# Fitting a minibinder to an anti-sigma factor antagonist

A surface that mixes greasy and charged side chains poses a chemical problem: a binder must cover the nonpolar parts without leaving polar groups stranded away from water. The target here, an anti-sigma factor antagonist from Planctomycetota, offers such a site, built mostly from helices. All structures and binding outcomes below are computed predictions, with no experiment behind them.

Target sequence: MSGIAGKGPLKAIRWIEHVAVVDVAGDIDLNTSPEFQQGLLRVLDLRPGKLVVNLSGVMYMDSSGVASLVKMLSRARRTGAAMCLASMTDRVRDIFEITRLDRVFDIYPTEQEALASA

Starting binder, 69 residues: MSEKDKKKVKEKIEKMKEAIKKYEKENGEDPGEVYKIYMELFEAMMKAGVSAEEIKKIMEDFPKAFLSN

Folding the sequences together gives this model.
């Protein structure tokens, strides 16, 4: 468990009751997305009721990062976990809006709003 | 937009159409590959200098129902 945080872009994993909150930082690109994806998969293997991916530290995300998030959303749906994204930087949020992926993910401006969601 | 950039965008549009058809026809279980191609199309349009408004229109034409499973 503790071996997931502090490596690559996953900086911390926090548990609030049944909710896993993952703090992510740095660029999510071809070089970092394998560790990003693997770390999130390990969190989902712990069967949280809800996964909140806090993106406040992510300044850039390319197609590999987006693909990783889509794969995690699909995995969460198959296991019955809710998944949402919180605290996107303006640059990342613009990408999701332009590509209309904002219609696919549950996205909240803050972690607190994501935690309060159903 | 250069002719090279136009050709690249057209190529990615065709790849995207093929990926969606394959996903729907095969009752696909890995939407990540479709979304990777989807984002590659977005990146190609950005590189070609396509405006954000025009990119939105093009991306809106592609169905996203394959994430509804």
């Amino acid at each position: 468990m503790s071996g997931i945080a502090g490596k690559g872009p996953l900086k911390a994993i926090r548990w609030i009751e049944h909710v896993a909150v993952v703090d992510v930082a740095g660029d999510i690109d071809l070089n970092t997305s394998p560790e990003f994806q693997q770390g999130l998969l390990r969190v989902l293997d712990l069967r949280p009721g809800k996964l909140v991916v806090n993106l406040s530290g992510v300044m850039y995300m390319d197609s590999s990062g987006v693909a990783s998030l889509v794969k995690m959303l699909s995995r969460a749906r198959r296991t019955g976990a809710a998944m949402c994204l919180a605290s996107m930087t303006d640059r990342v949020r613009d990408i999701f809006e332009i590509t209309r992926l904002d219609r696919v993910f549950d996205i909240y401006p803050t972690e607190q709003e994501a935690l309060a969601s159903a | 937009m250069s002719e090279k950039d136009k050709k690249k965008v057209k190529e990615k549009i065709e790849k995207m159409k093929e990926a969606i058809k394959k996903y729907e026809k095969e009752n696909g279980e890995d939407p990540g590959e479709v979304y990777k191609i989807y984002m590659e199309l977005f990146e190609a349009m950005m590189k070609a200098g396509v405006s954000a408004e025009e990119i939105k229109k093009i991306m809106e034409d592609f169905p996203k129902a394959f994430l509804s499973n």

The binder meets the target mainly through its second and third helices. Each variant is built on the best design so far, called the baseline, and compared with it.

## 1. Position 40

Q: What does E40I do in the binder's second helix?

A: It is predicted to bind worse, and the baseline stays. Glu40 only grazes the target's Ser63, yet with isoleucine there the binder cannot be placed reliably. So faint a contact does not explain the result, though a greasy side chain may be ill suited to this polar edge.

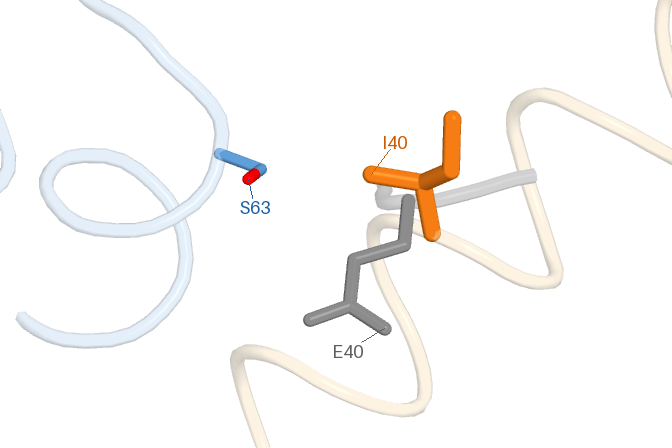
E40I beside the target's Ser63, with the old side chain in gray, the new one in orange and target residues in blue. These views use one predicted model apiece and draw its polar contacts as dashes; some don't hold up in repeat predictions, and the text doesn't count them.

## 2. Position 63

Q: How does P63L fare in the third helix?

A: This variant is predicted to bind better and becomes the baseline. The binder's Pro63 has no lasting contact, whereas leucine rests against the target's Arg100. Leucine probably covers the arginine's hydrocarbon stem, and it also suits a helix better than proline. The gain comes although the binder's Pro31 and Leu67 loosen their hold on the target's Ser74 and Val104, respectively.

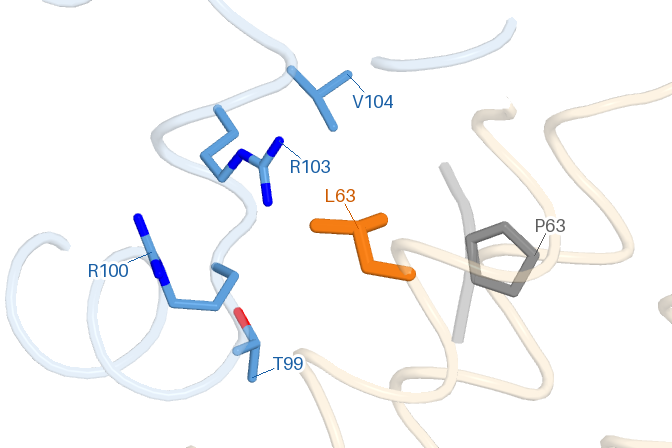
P63L with the target's Thr99, Arg100, Arg103 and Val104.

## 3. Positions 38 and 64

Q: What follows from Y38S/K64D, one in each contacting helix?

A: The pair is predicted to bind far worse and is dropped. Tyr38 hydrogen-bonds to the backbone of the target's Thr99 and lies against Thr99 and Leu101, while Lys64 only brushes its Arg103. No trustworthy complex emerges. Serine's short reach is the likelier cause, but the substitutions are not tested separately.

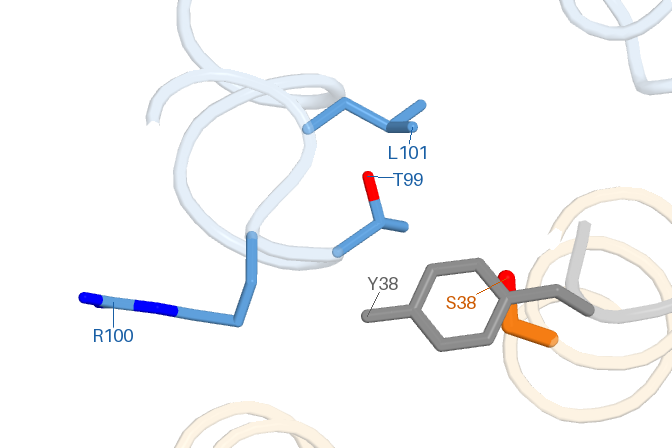
Y38S near the target's Thr99, Arg100 and Leu101.

## 4. Positions 32, 40 and 43

Q: How does the second helix respond to G32E/E40K/E43R?

A: The variant is predicted to bind far worse, leaving the baseline unchanged. Gly32 skims the target's Ala67, Val70 and Lys71. Glu40 grazes its Ser63, and Glu43 hydrogen-bonds to that serine's backbone. The new arrangement is uncertain. Arginine cannot accept a hydrogen bond as glutamate does, and Glu32 may be crowded, so either could contribute.

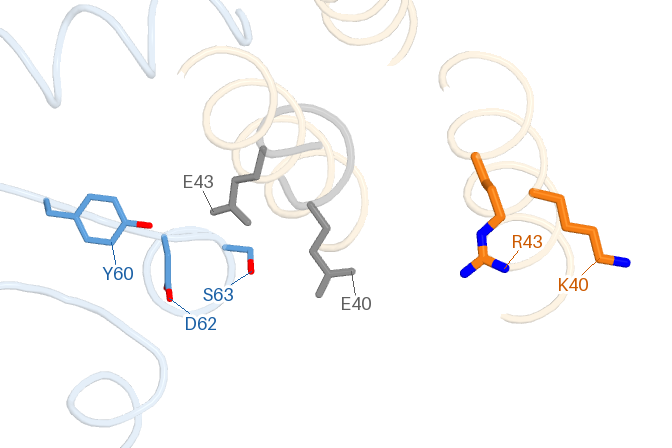
E43R/E40K, overlaid on the earlier design's pose, near the target's Tyr60, Asp62 and Ser63.

## 5. Positions 36, 42 and 60

Q: What about K36L/F42N/E60Y, spread over both helices?

A: This set is predicted to bind far worse and is discarded. In the baseline, Lys36 touches the target's Ser63, Phe42 covers its Ile95, Ile98 and Thr99, and Glu60 forms salt bridges with its Arg100 and Arg103. The variant finds no dependable position, plausibly because it gives up both a nonpolar ring and a well-placed charge.

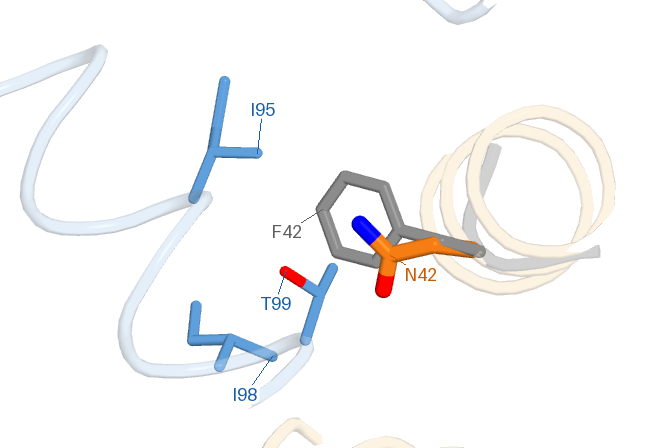
F42N, overlaid on the earlier design's pose, with the target's Ile95, Ile98 and Thr99.

## 6. Positions 43 and 52

Q: What is the effect of E43V/A52L, in the second and third helices?

A: The baseline stays, since this variant is predicted to bind far worse. Valine's side chain cannot reproduce the hydrogen bond from Glu43 to the backbone of the target's Ser63. Leucine adds bulk where Ala52 just reaches the target's Ile98. The lost bond is a reasonable suspect, though no reliable structure confirms it.

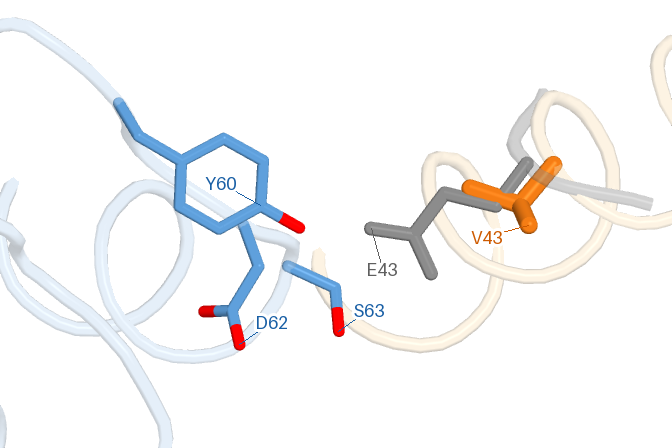
E43V near the target's Tyr60, Asp62 and Ser63.

## 7. Positions 35 and 56

Q: How do the aromatic substitutions Y35W/K56F perform?

A: Together they are predicted to bind far worse and are set aside. Tyr35, in the second helix, sits on the target's Val70, Leu101 and Val104. Lys56, in the third, leans on its Arg100. The larger rings may not fit, but the modelled complex is too uncertain to show which matters.

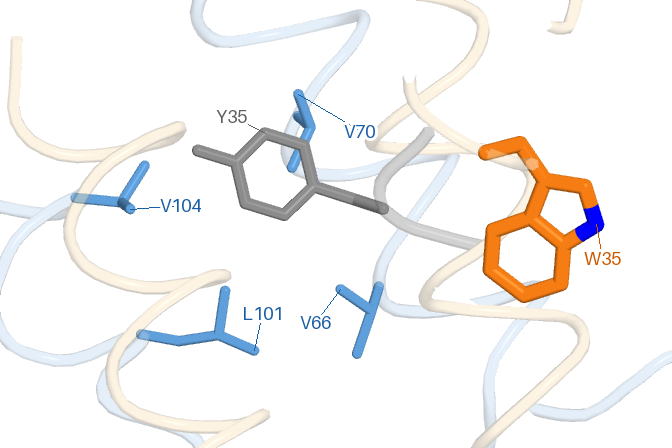
Y35W, overlaid on the earlier design's pose, among the target's Val66, Val70, Leu101 and Val104.

## 8. Positions 32, 42 and 67

Q: What comes of G32A/F42W/L67N, which includes the binder's tail?

A: It is predicted to bind worse and is not kept. Trp42 still meets the target's Ile95 and Thr99 but misses Ile98, which phenylalanine covers. Ala32 and Asn67 make no lasting contacts, giving up the light touches of their predecessors. The binder's Met39 gains the target's Leu101, apparently too little compensation. Tryptophan may be oversized here.

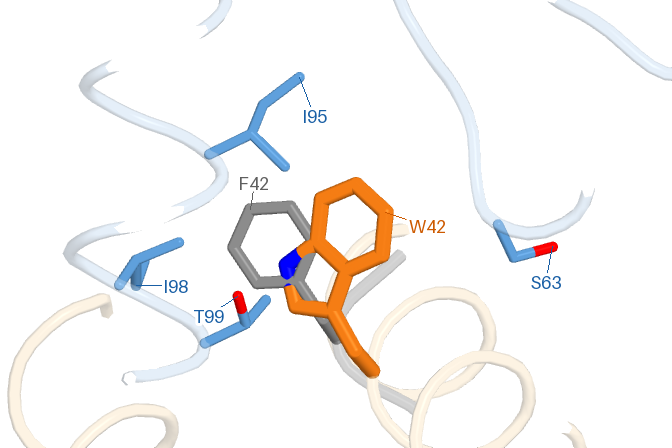
F42W with the target's Ser63, Ile95, Ile98 and Thr99.

## 9. Positions 32 and 35

Q: What happens with G32Y/Y35Q, early in the second helix?

A: The variant is predicted to bind far worse, so the baseline holds. A ring replaces Gly32 close to the target's Ala67, Val70 and Lys71, and a polar amide replaces Tyr35 over its nonpolar patch. Crowding or poorly matched polarity could explain why no convincing complex forms.

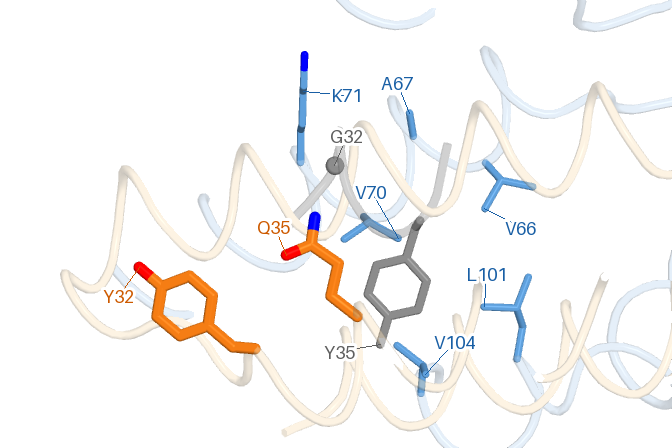
Y35Q/G32Y, overlaid on the earlier design's pose, with the target's Val66, Ala67, Val70, Lys71, Leu101 and Val104.

## 10. Positions 32 and 56

Q: Where does G32A/K56S lead, with one substitution in each helix?

A: It is predicted to bind better, and both substitutions enter the baseline. Ala32 settles against the target's Lys71. Where Lys56 leans on the target's Arg100, Ser56 instead touches its Ile98 and hydrogen-bonds to that residue's backbone. The binder's Ala52 now rests on Ile98 too. Removing a positive charge beside arginine may help, although the credit is shared.

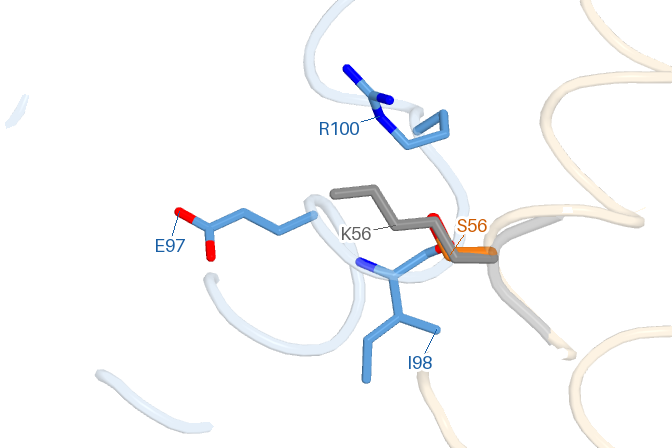
K56S with the target's Glu97, Ile98 and Arg100.

## 11. Positions 35, 40 and 59

Q: How does Y35R/E40D/M59K compare, across both helices?

A: It is predicted to bind far worse and is abandoned. Charges replace Tyr35, which faces the target's Val70, Leu101 and Val104, and Met59, which rests on its Thr99. Asp40 shortens a side chain that hardly reaches the target's Ser63. The binder's placement becomes unreliable, perhaps because burying those new charges is costly.

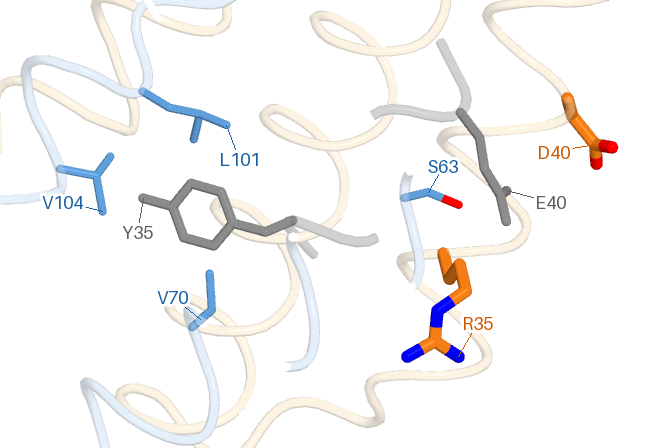
Y35R/E40D, overlaid on the earlier design's pose, with the target's Ser63, Val70, Leu101 and Val104.

## 12. Position 35

Q: What does Y35L do by itself?

A: Leucine is predicted to bind far worse, and the baseline keeps its tyrosine. Although leucine looks like a chemical match for the target's Val70, Leu101 and Val104, no credible complex results. Being nonpolar is evidently not enough. The forked shape may fit poorly, but the contacts cannot settle this.

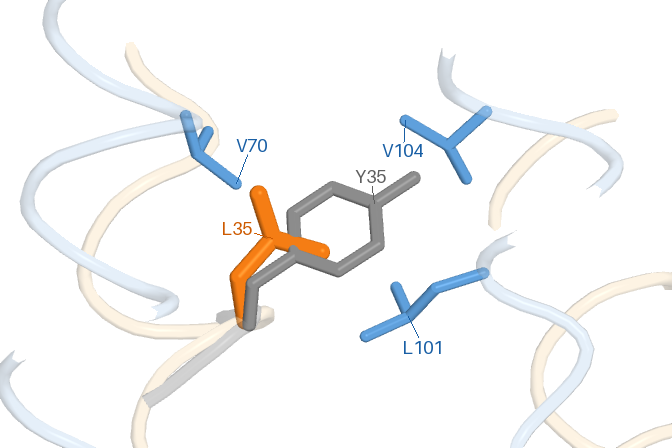
Y35L, overlaid on the earlier design's pose, facing the target's Val70, Leu101 and Val104.

## 13. Positions 36 and 38

Q: What is the result of K36S/Y38F in the second helix?

A: This pair is predicted to bind far worse and goes no further. Phenylalanine keeps the ring of Tyr38 but lacks the hydroxyl that bonds to the target's Thr99 backbone. Serine shortens Lys36, which lies along the target's Ser63 and Ala67. The binding arrangement becomes doubtful. As with Y38S, the hydroxyl may matter, though neither variant isolates it.

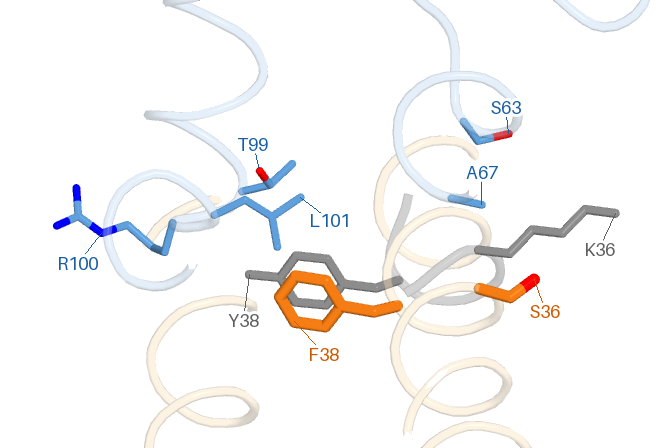
Y38F/K36S with the target's Ser63, Ala67, Thr99, Arg100 and Leu101.

## 14. Positions 42, 52 and 64

Q: How does F42Y/A52K/K64E turn out, across both helices?

A: The trio is predicted to bind better and forms the new baseline. Tyr42 keeps phenylalanine's contacts with the target's Ile95, Ile98 and Thr99, and Lys52 touches Ile98 as alanine does. Glu64 turns a glancing encounter between like charges into a salt bridge with the target's Arg103. That is the clearest candidate for the gain, though an acid here does not rescue Y38S/K64D.

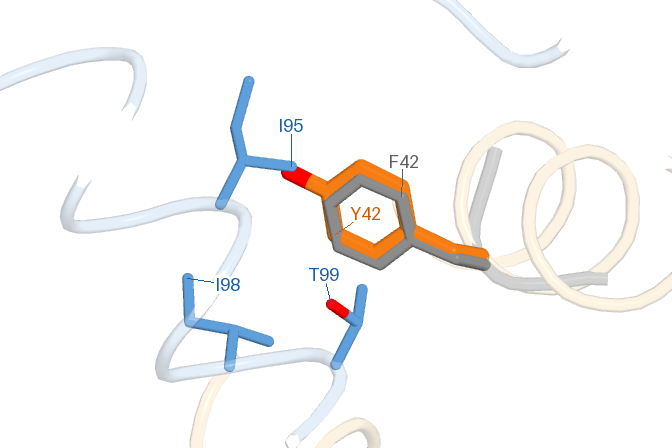
F42Y against the target's Ile95, Ile98 and Thr99.

## 15. Positions 39 and 40

Q: What do the neighboring substitutions M39I/E40Q bring?

A: They are predicted to bind far worse and are left out. Met39 stretches across the target's Ser63, Val66 and Thr99, while Glu40 only skims that serine. The variant has no well-defined placement. Stiff, branched isoleucine may be unable to follow methionine's path, and the lost charge at position 40 could also count.

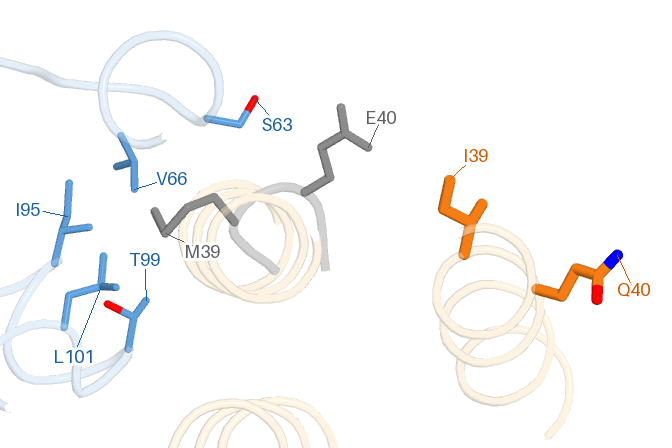
M39I/E40Q, overlaid on the earlier design's pose, with the target's Ser63, Val66, Ile95, Thr99 and Leu101.

## 16. Position 60

Q: What does E60D do in the third helix?

A: It is predicted to bind about as well as the baseline, which retains Glu60. Aspartate preserves the contact with the target's Arg100 and the salt bridges to its Arg100 and Arg103. These flexible arginines seem able to accommodate either length of acid.

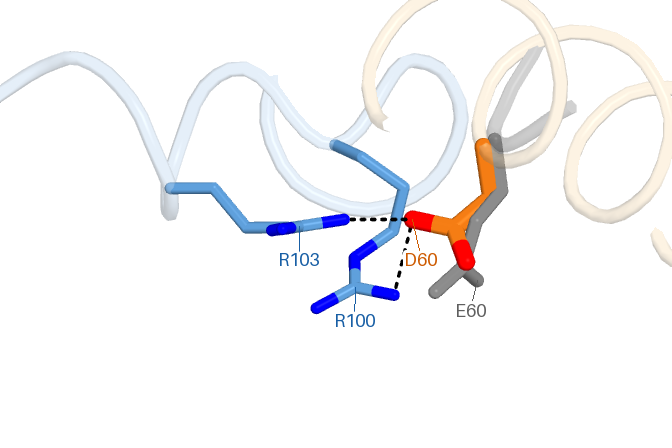
E60D with the target's Arg100 and Arg103.

## 17. Positions 29 and 35

Q: How does E29R/Y35V fare, in a loop and the helix after it?

A: The variant is predicted to bind worse and is not adopted. Neither residue at binder position 29 engages the target. Val35 keeps the target's Val70 but trades Leu101 and Val104 for Val66 and Ala67. The binder's Ala32, Lys36 and Leu63 lose the target's Lys71, Ser63 and Arg103, respectively, which suggests a less favorable seating.

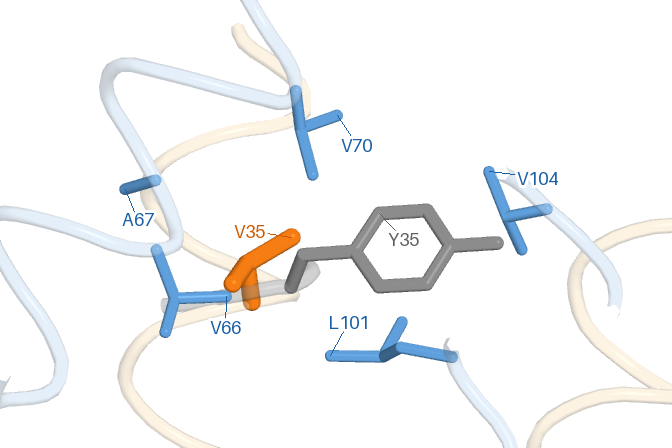
Y35V among the target's Val66, Ala67, Val70, Leu101 and Val104.

## 18. Positions 27 and 35

Q: How does N27G/Y35A fare, in the same loop and helix?

A: It is predicted to bind better and takes over as the baseline. Binder position 27 stays clear of the target. Ala35 touches the target's Ala67 and Val70, leaving Leu101 and Val104. The binder's Pro31 and Leu67 regain the target's Ser74 and Val104, respectively, while its Lys36 and Ser56 slip away from the target's Ser63 and Ile98, though Ser56 keeps its backbone hydrogen bond. Alanine may let the helix settle more comfortably, but glycine could also help by easing the loop.

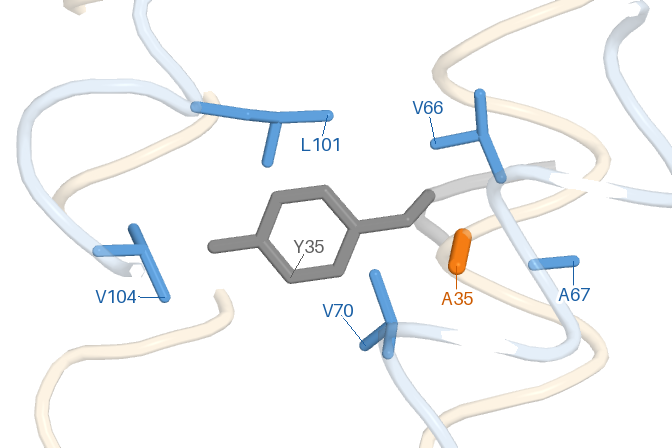
Y35A among the target's Val66, Ala67, Val70, Leu101 and Val104.

## What this target wants

The best design carries N27G/G32A/Y35A/F42Y/A52K/K56S/P63L/K64E. It is predicted to bind far better than the starting binder, with a confidently modelled interface.

Its sequence: MSEKDKKKVKEKIEKMKEAIKKYEKEGGEDPAEVAKIYMELYEAMMKAGVSKEEISKIMEDFLEAFLSN

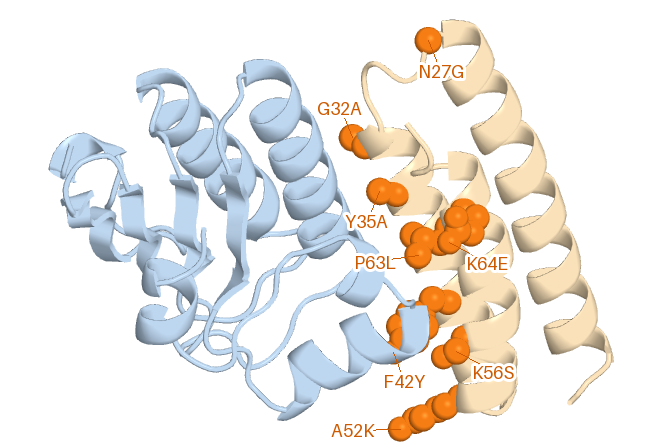
The whole final complex, with the target in pale blue, the binder in pale orange and side chains that differ from the start as orange spheres.

In the binder's second helix, the predictions favor keeping Tyr38 and Met39 against the target's Thr99, phenylalanine or tyrosine at position 42 over its Ile95 and Ile98, and Glu43 at the backbone of its Ser63. Near the target's Val70 and Lys71, they favor alanine at binder positions 32 and 35, with Asp30 pairing with that lysine. Tyrosine also serves at 35, but variants with leucine, valine, tryptophan, glutamine or arginine there all do worse.

In the third helix, the favored pattern has Ser56 bonding to the target's Ile98 backbone, Met59 on its Thr99, and Leu63 along its Arg100, Arg103 and Val104. Acids at binder positions 60 and 64 complement those arginines, and either acid works at 60.

The predictions argue against charges on the nonpolar face, bulky residues at binder position 32, removal of the backbone hydrogen bonds, and replacement of Glu40 despite its faint contact. Most of these lessons come from combined substitutions, so they are firmer as a pattern than for any single residue.